Target sequence (a KTSC domain-containing protein from Burkholderiales): MPKTYAAPAAFSTKPYVAIPTTPVESHQVAAIGYDAERRTLEVTFTRSPGHIYQYPNVAPEVHTAFMAAESKGKYFGEHIKPLAFDKFPAPVAA

Starting binder sequence (a nanobody, or VHH): EVQLVESGGGLVQPGGSLTLSCAASGSSISGLFMAWYRQAPGKKRELVAGIESGGGTMYMDSVKGRFTISRDNAKNSVYLQMNSLRAEDTAVYYCAAFDAKDVFLDFYWGQGTLVTVSS

The predicted pose of the binder on its target:
Amino acid sequence: MPKTYAAPAAFSTKPYVAIPTTPVESHQVAAIGYDAERRTLEVTFTRSPGHIYQYPNVAPEVHTAFMAAESKGKYFGEHIKPLAFDKFPAPVAA
Amino acid sequence: EVQLVESGGGLVQPGGSLTLSCAASGSSISGLFMAWYRQAPGKKRELVAGIESGGGTMYMDSVKGRFTISRDNAKNSVYLQMNSLRAEDTAVYYCAAFDAKDVFLDFYWGQGTLVTVSS
């Protein structure tokens, strides 16, 4: 099956609210963070440096399972990729 | 590459049932995550139900217990059984597919099938 890449999603018009992330060991996922007050998961990827993905309405149990997964890429694809997200450019230094 | 064609939409009364079908062609769906999304007028497209290549399922809260997603890899097809339909289920329903192992590939989408729940 030939692989197909769609045009990149547009950046969100919402204000970016930063979430601290932790680097993880994965060929595909670069870092994961979670804001429990906003129930928002932040993910970055190895092949899209400078793009930040925030997934609202993610339970803390999902974040815990994501961090514990043997394969971060497989967990993301099966549990997070179907969900709605907002995409942001990485902040530039002031 | 895979093409997806939905069918089974229509007009149904509240409390009724419909089965949506998604027929895939071009490639096998056996390794793909399959899902149904819906989009009501004036709203963003939202996930309704998903099914992993291994059979694990997920549902949005408002449809749990009423909708069931299933797949038949031998028939290269995915289904959504919709029971106890409500007016708020009125939407265009889209079949979607993607390779969950490659986070960088985007989705394949069907053309959509309209479901109207009305007296």

The site on the target comprised a helical stretch (G73 and F76 to H79), the following loop (K81 to L83), strand residues F45 and Y53, and loop residues Y5, Q28, R47 and S48. The starting nanobody engaged it mainly through CDR3, from F98 to F107, while binder F33, Y37 and L47 gathered around target P82. Numbering runs sequentially along each chain and follows no antibody scheme. All structures and outcomes were computed rather than measured, so every effect on binding is a prediction.

Each candidate was made from, and compared with, the parent sequence, meaning the best design up to that point.

## Candidate 1: F104L

Binder F104, in CDR3, lay against target Q28, F45 and R47. With leucine in its place, the candidate ranked better and became the parent sequence. L104 gave up that packing and made a backbone hydrogen bond to target K81. Binder D99 also gained a backbone bond to K81, while binder L105 lost its own and settled against target Y53 and F76. The smaller side chain may have let the loop seat itself differently.

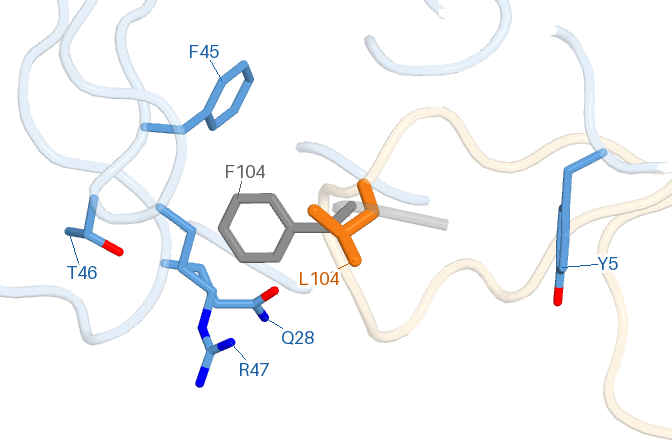
The F104L swap, with the old side chain in gray, the new one in orange, and target Y5, Q28, F45, T46 and R47 in blue. In every panel, a dashed line is a polar contact in that particular model; some don't hold up in repeat predictions, and the text doesn't count them.

## Candidate 2: D106E

This swap lengthened an acidic CDR3 side chain that had no persistent target contact in the parent sequence. The candidate ranked far worse and was dropped. No reliable binding arrangement emerged, and the contacts did not explain why so conservative a change cost so much.

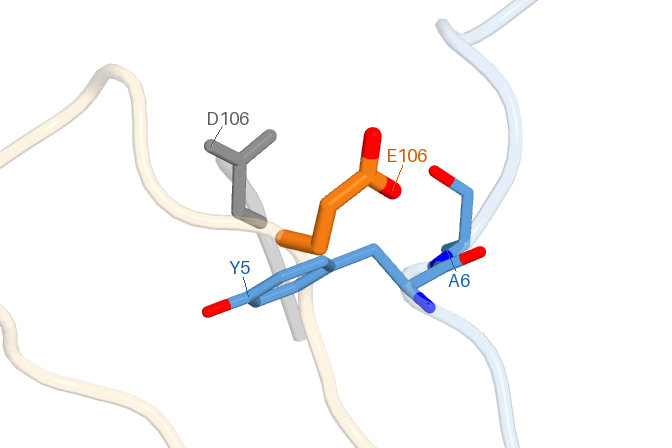
D106E overlaid on the parent pose, near target Y5 and A6.

## Candidate 3: V103I

In CDR3, V103 nestled against target Q28, F45 and F76 and formed a backbone hydrogen bond with Q28. Isoleucine ranked far worse and was not kept. The nanobody could no longer be placed with confidence, suggesting that this partly aromatic pocket did not readily accept an extra carbon.

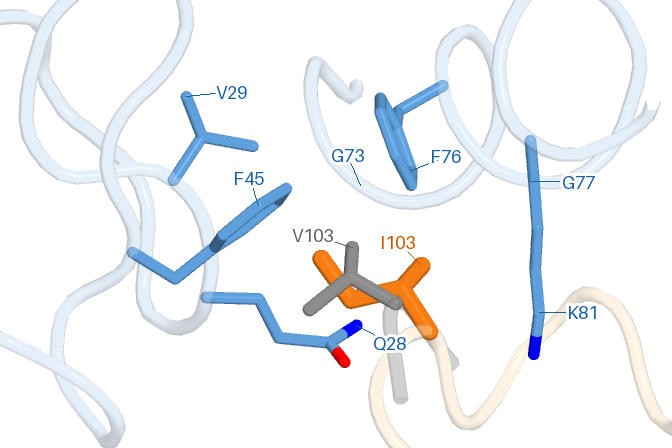
V103I among target Q28, F45, G73 and F76.

## Candidate 4: F107Y

A hydroxyl was added to the ring of F107, a CDR3 residue resting on target K81. The result ranked far worse, leaving the parent sequence unchanged. Its pose was uncertain. The hydroxyl may have lacked room or a hydrogen-bonding partner.

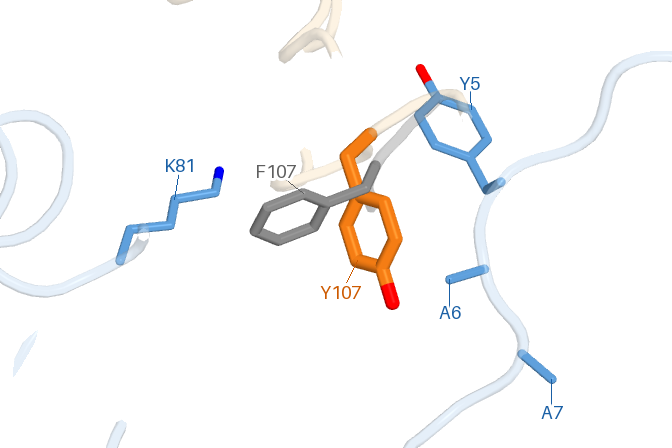
F107Y superimposed on the parent pose, with target Y5, A6, A7 and K81.

## Candidate 5: V103L

Leucine replaced the CDR3 valine that contacted target Q28, F45 and F76. This candidate ranked far worse and was set aside. It gave no dependable model of the complex. Like isoleucine, leucine is hydrophobic but larger than valine, which pointed to size or shape as the difficulty.

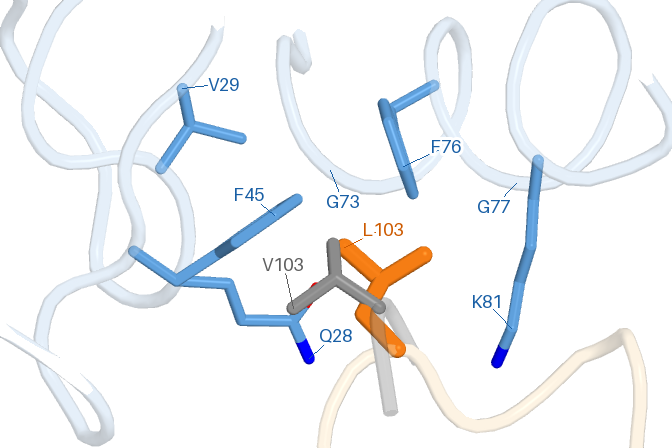
V103L beside target Q28, F45, G73 and F76.

## Candidate 6: F98A

Near the start of CDR3, F98 lay across target K81 and P82. Cut back to alanine, the design ranked far worse and was discarded. No pose could be trusted. An aromatic ring offers a broad surface to proline and to the hydrocarbon stem of lysine, which a methyl group probably could not replace.

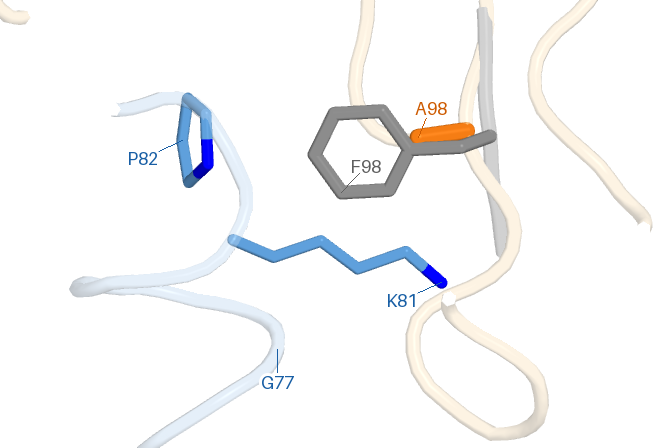
F98A overlaid on the parent pose, facing target G77, K81 and P82.

## Candidate 7: K101D and L105P

Both swaps fell in CDR3, where K101 made a backbone hydrogen bond to target Q28 and L105 touched target Y53, F76, K81 and F85. Together they ranked far worse, and neither was retained. The binding mode was unresolved. Proline restricts the backbone and removes its amide hydrogen, which may have distorted the loop, but the charge reversal at binder position 101 could also have been responsible.

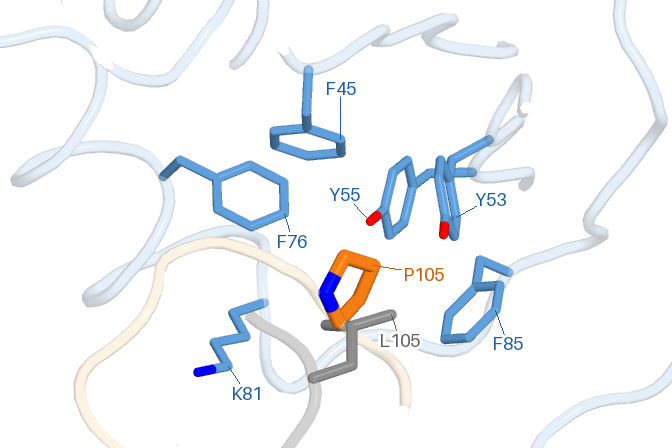
L105P with target F45, Y53, F76, K81 and F85.

## Candidate 8: F98V and D102N

Binder F98 covered target K81 and P82, and binder D102, also in CDR3, had a backbone hydrogen bond to K81. The double swap ranked far worse, so the parent sequence stood. No convincing complex was obtained. Loss of the ring was a plausible cause, given F98A, although its effect could not be separated from the loss of negative charge.

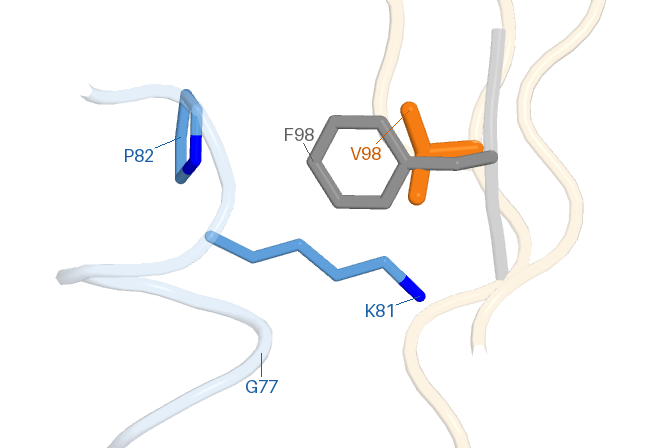
F98V placed on the parent pose, next to target G77, K81 and P82.

## Candidate 9: D102H

Here binder D102, with its backbone bond to target K81, was changed alone. Histidine ranked far worse and was not adopted. The nanobody's position became uncertain. Although the original bond involved the backbone, the small acidic side chain may have supported the loop's shape or complemented the positive charges of target R47 and K81.

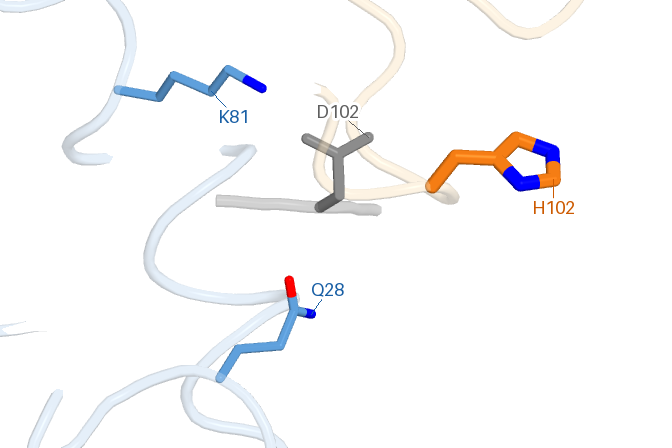
D102H superimposed on the parent pose, with target Q28 and K81.

## Candidate 10: D99W

Tryptophan replaced D99, another CDR3 residue joined to target K81 by a backbone hydrogen bond. The candidate ranked far worse and went no further. It lacked a well-defined pose, perhaps because the loop could not hold its conformation with a bulky indole in place of a short carboxylate.

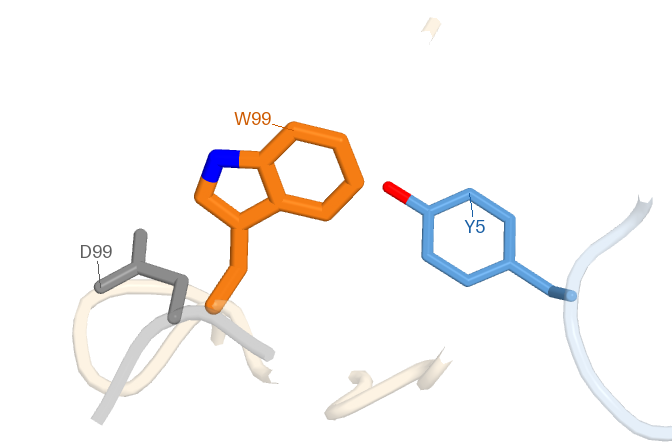
D99W overlaid on the parent pose, near target Y5.

## Candidate 11: E52T

In CDR2, E52 sat close to target E78, another acidic residue. The threonine variant ranked better and became the parent sequence, now carrying F104L and E52T. T52 packed against target E78, while binder L105 lost contact with target F76. A short, neutral side chain probably relieved the repulsion between the carboxylates.

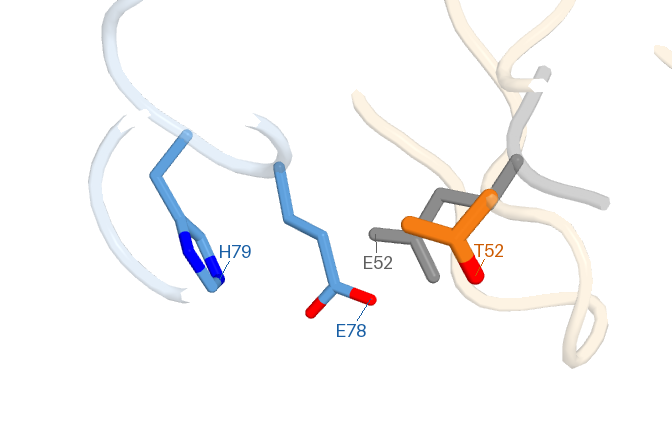
E52T opposite target E78 and H79.

## Candidate 12: V103L with T52 present

V103L was tested on the updated parent sequence, in which the valine still contacted target Q28, F45 and F76. It ranked worse, and valine stayed. This time a pose was obtained: L103 kept the valine's contacts and also reached target G73.

The surrounding contacts shifted. Binder D99 and L104 lost their backbone bonds to target K81, and binder A100 left target E78. Binder L105 gained a backbone bond to K81, and L104 met target F45 and R47. The larger side chain may have fitted only with some strain, though these exchanges alone did not explain the ranking.

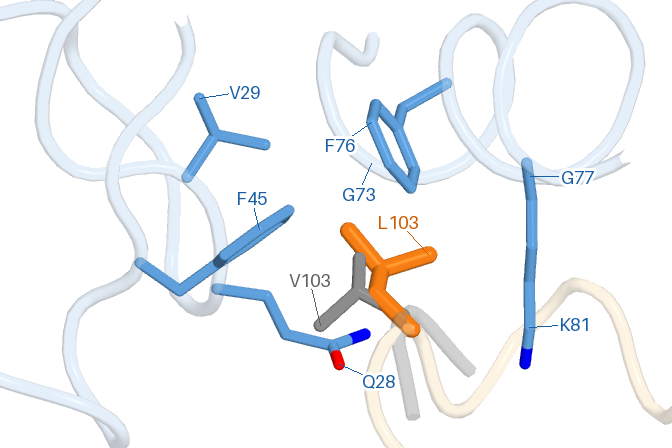
V103L surrounded by target Q28, F45, G73, F76 and K81.

## Candidate 13: F33Y and F98V

F33, in CDR1, leaned on target E78 and P82, while binder F98 met target K81 and P82. Changing both gave a candidate that ranked far worse and was abandoned. Its placement was unreliable. The result was consistent with a need for the ring at binder position 98 and left the effect of F33Y alone unknown.

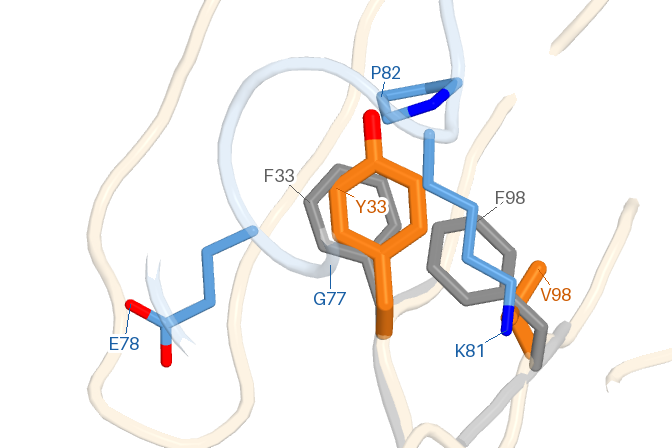
F33Y and F98V laid over the parent pose, with target G77, E78, K81 and P82.

## Candidate 14: F107P

In this parent sequence, binder F107 rested on target K81 and shared a backbone-to-backbone hydrogen bond with target T4. Proline ranked far worse and was not carried forward. No clear pose remained. Losing the aromatic surface, constraining the backbone, or both could have unsettled this end of CDR3.

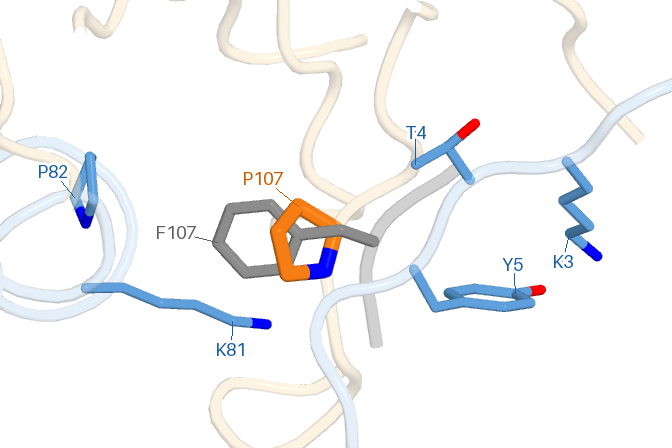
F107P alongside target K3, T4, Y5, K81 and P82.

## Candidate 15: F107H

Histidine was placed at the same binder position, where phenylalanine contacted target T4 and K81. The candidate ranked far worse, and phenylalanine was retained. The complex could not be modeled with confidence. Histidine is aromatic but smaller and more polar, so together with F107Y and F107P this suggested a preference for a flat, nonpolar ring.

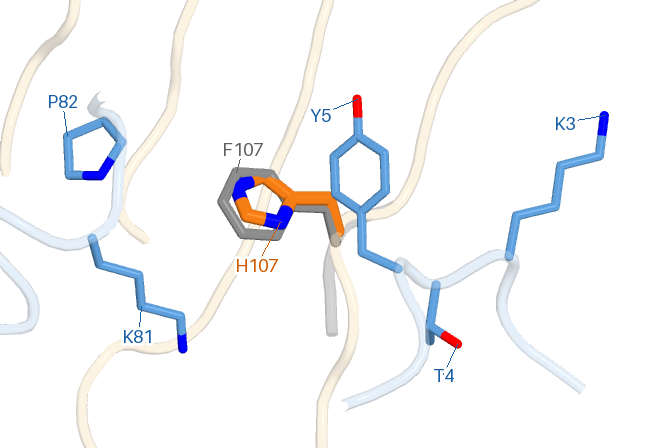
F107H overlaid on the parent pose, with target K3, T4, Y5, K81 and P82.

## Candidate 16: F98Q

Glutamine took the place of the binder ring lying on target K81 and P82. This swap ranked far worse and was left out. The pose was again indeterminate. Glutamine reaches farther than alanine or valine, but its flexible, polar side chain was probably a poor substitute for a phenyl ring.

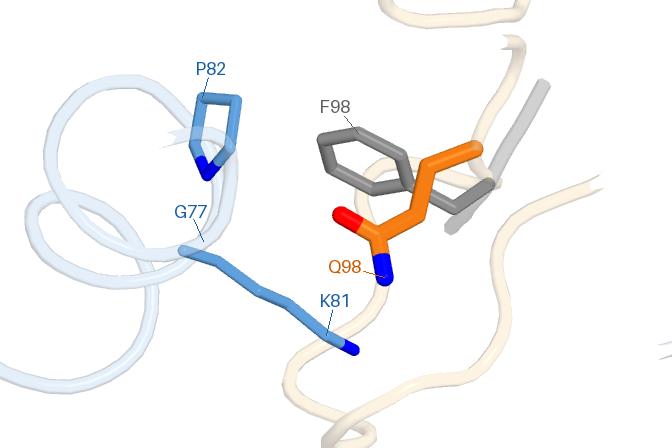
F98Q next to target G77, K81 and P82.

## Candidate 17: T52S and L105S

Serine replaced both T52 in CDR2, which contacted target E78, and L105 in CDR3, which lay against target Y53, K81 and F85. The pair ranked far better and was kept. S52 only grazed target E78, whereas S105 engaged target K81 through both backbone and side-chain hydrogen bonding.

Binder V103 gained contact with target G73 and a backbone bond to K81, and binder L104 packed against target F45. Binder D99 and L104 released their backbone bonds to K81, and binder A100 lost contact with target E78. A small polar partner for the lysine may have helped CDR3 settle, but neither swap was tested alone, so the gain could not be assigned to either.

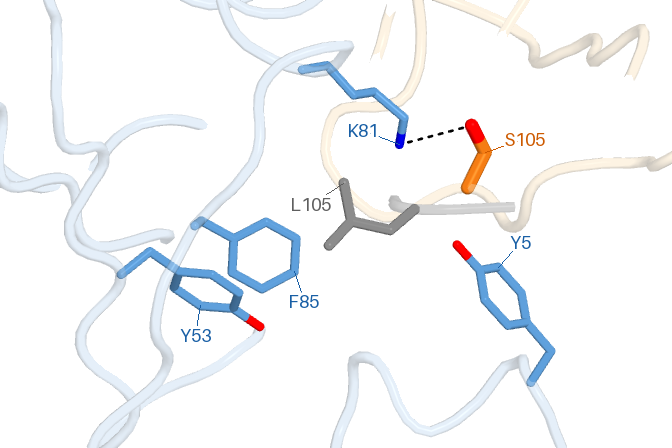
L105S beside target Y5, Y53, K81 and F85.

## The resulting design

Candidate 17 was the best overall and ranked far better than the starting nanobody, from which it differed by E52S, F104L and L105S.

Final binder sequence: EVQLVESGGGLVQPGGSLTLSCAASGSSISGLFMAWYRQAPGKKRELVAGISSGGGTMYMDSVKGRFTISRDNAKNSVYLQMNSLRAEDTAVYYCAAFDAKDVLSDFYWGQGTLVTVSS

Its interface was predicted with confidence. It included a salt bridge from binder D102 to target R47, packing of binder L104 on target F45, R47 and S48, and contacts from binder framework residues R45 and W109 to target Y5.

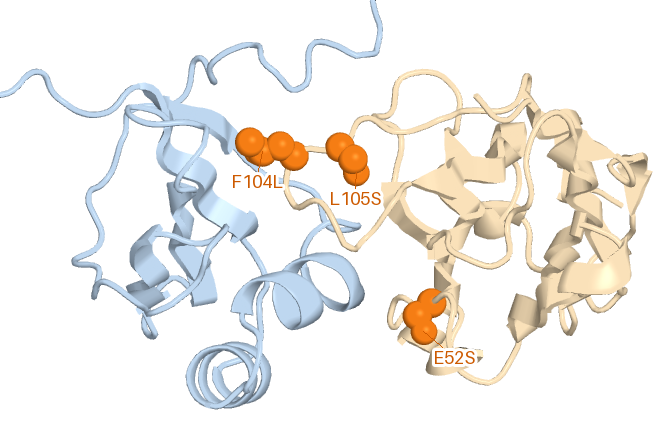
The whole final complex, with the target in pale blue, the binder in pale orange and the side chains that differ from the start as orange spheres.

## What the predictions favored

The modeled interface centered on target K81 and P82. The predictions favored phenylalanine at binder positions 98 and 107 to cover this segment, with binder F33, L47 and M58 packed around P82 and binder Y37 hydrogen-bonded to its backbone. Valine was preferred at binder position 103 for the pocket formed by target Q28, F45, G73 and F76. Elsewhere in CDR3, leucine was favored over phenylalanine at 104, and aspartate over the alternatives tried at 99 and 102. The best design combined a small neutral residue at 52, facing target E78, with a serine at 105 bonded to target K81.

The predictions argued against an acidic side chain opposite target E78, extra bulk at binder positions 99 or 103, loss of the ring at 98, and a polar ring or proline at 107. Even the mild D106E swap ranked far worse, so a CDR3 position without a steady target contact was not necessarily free to vary.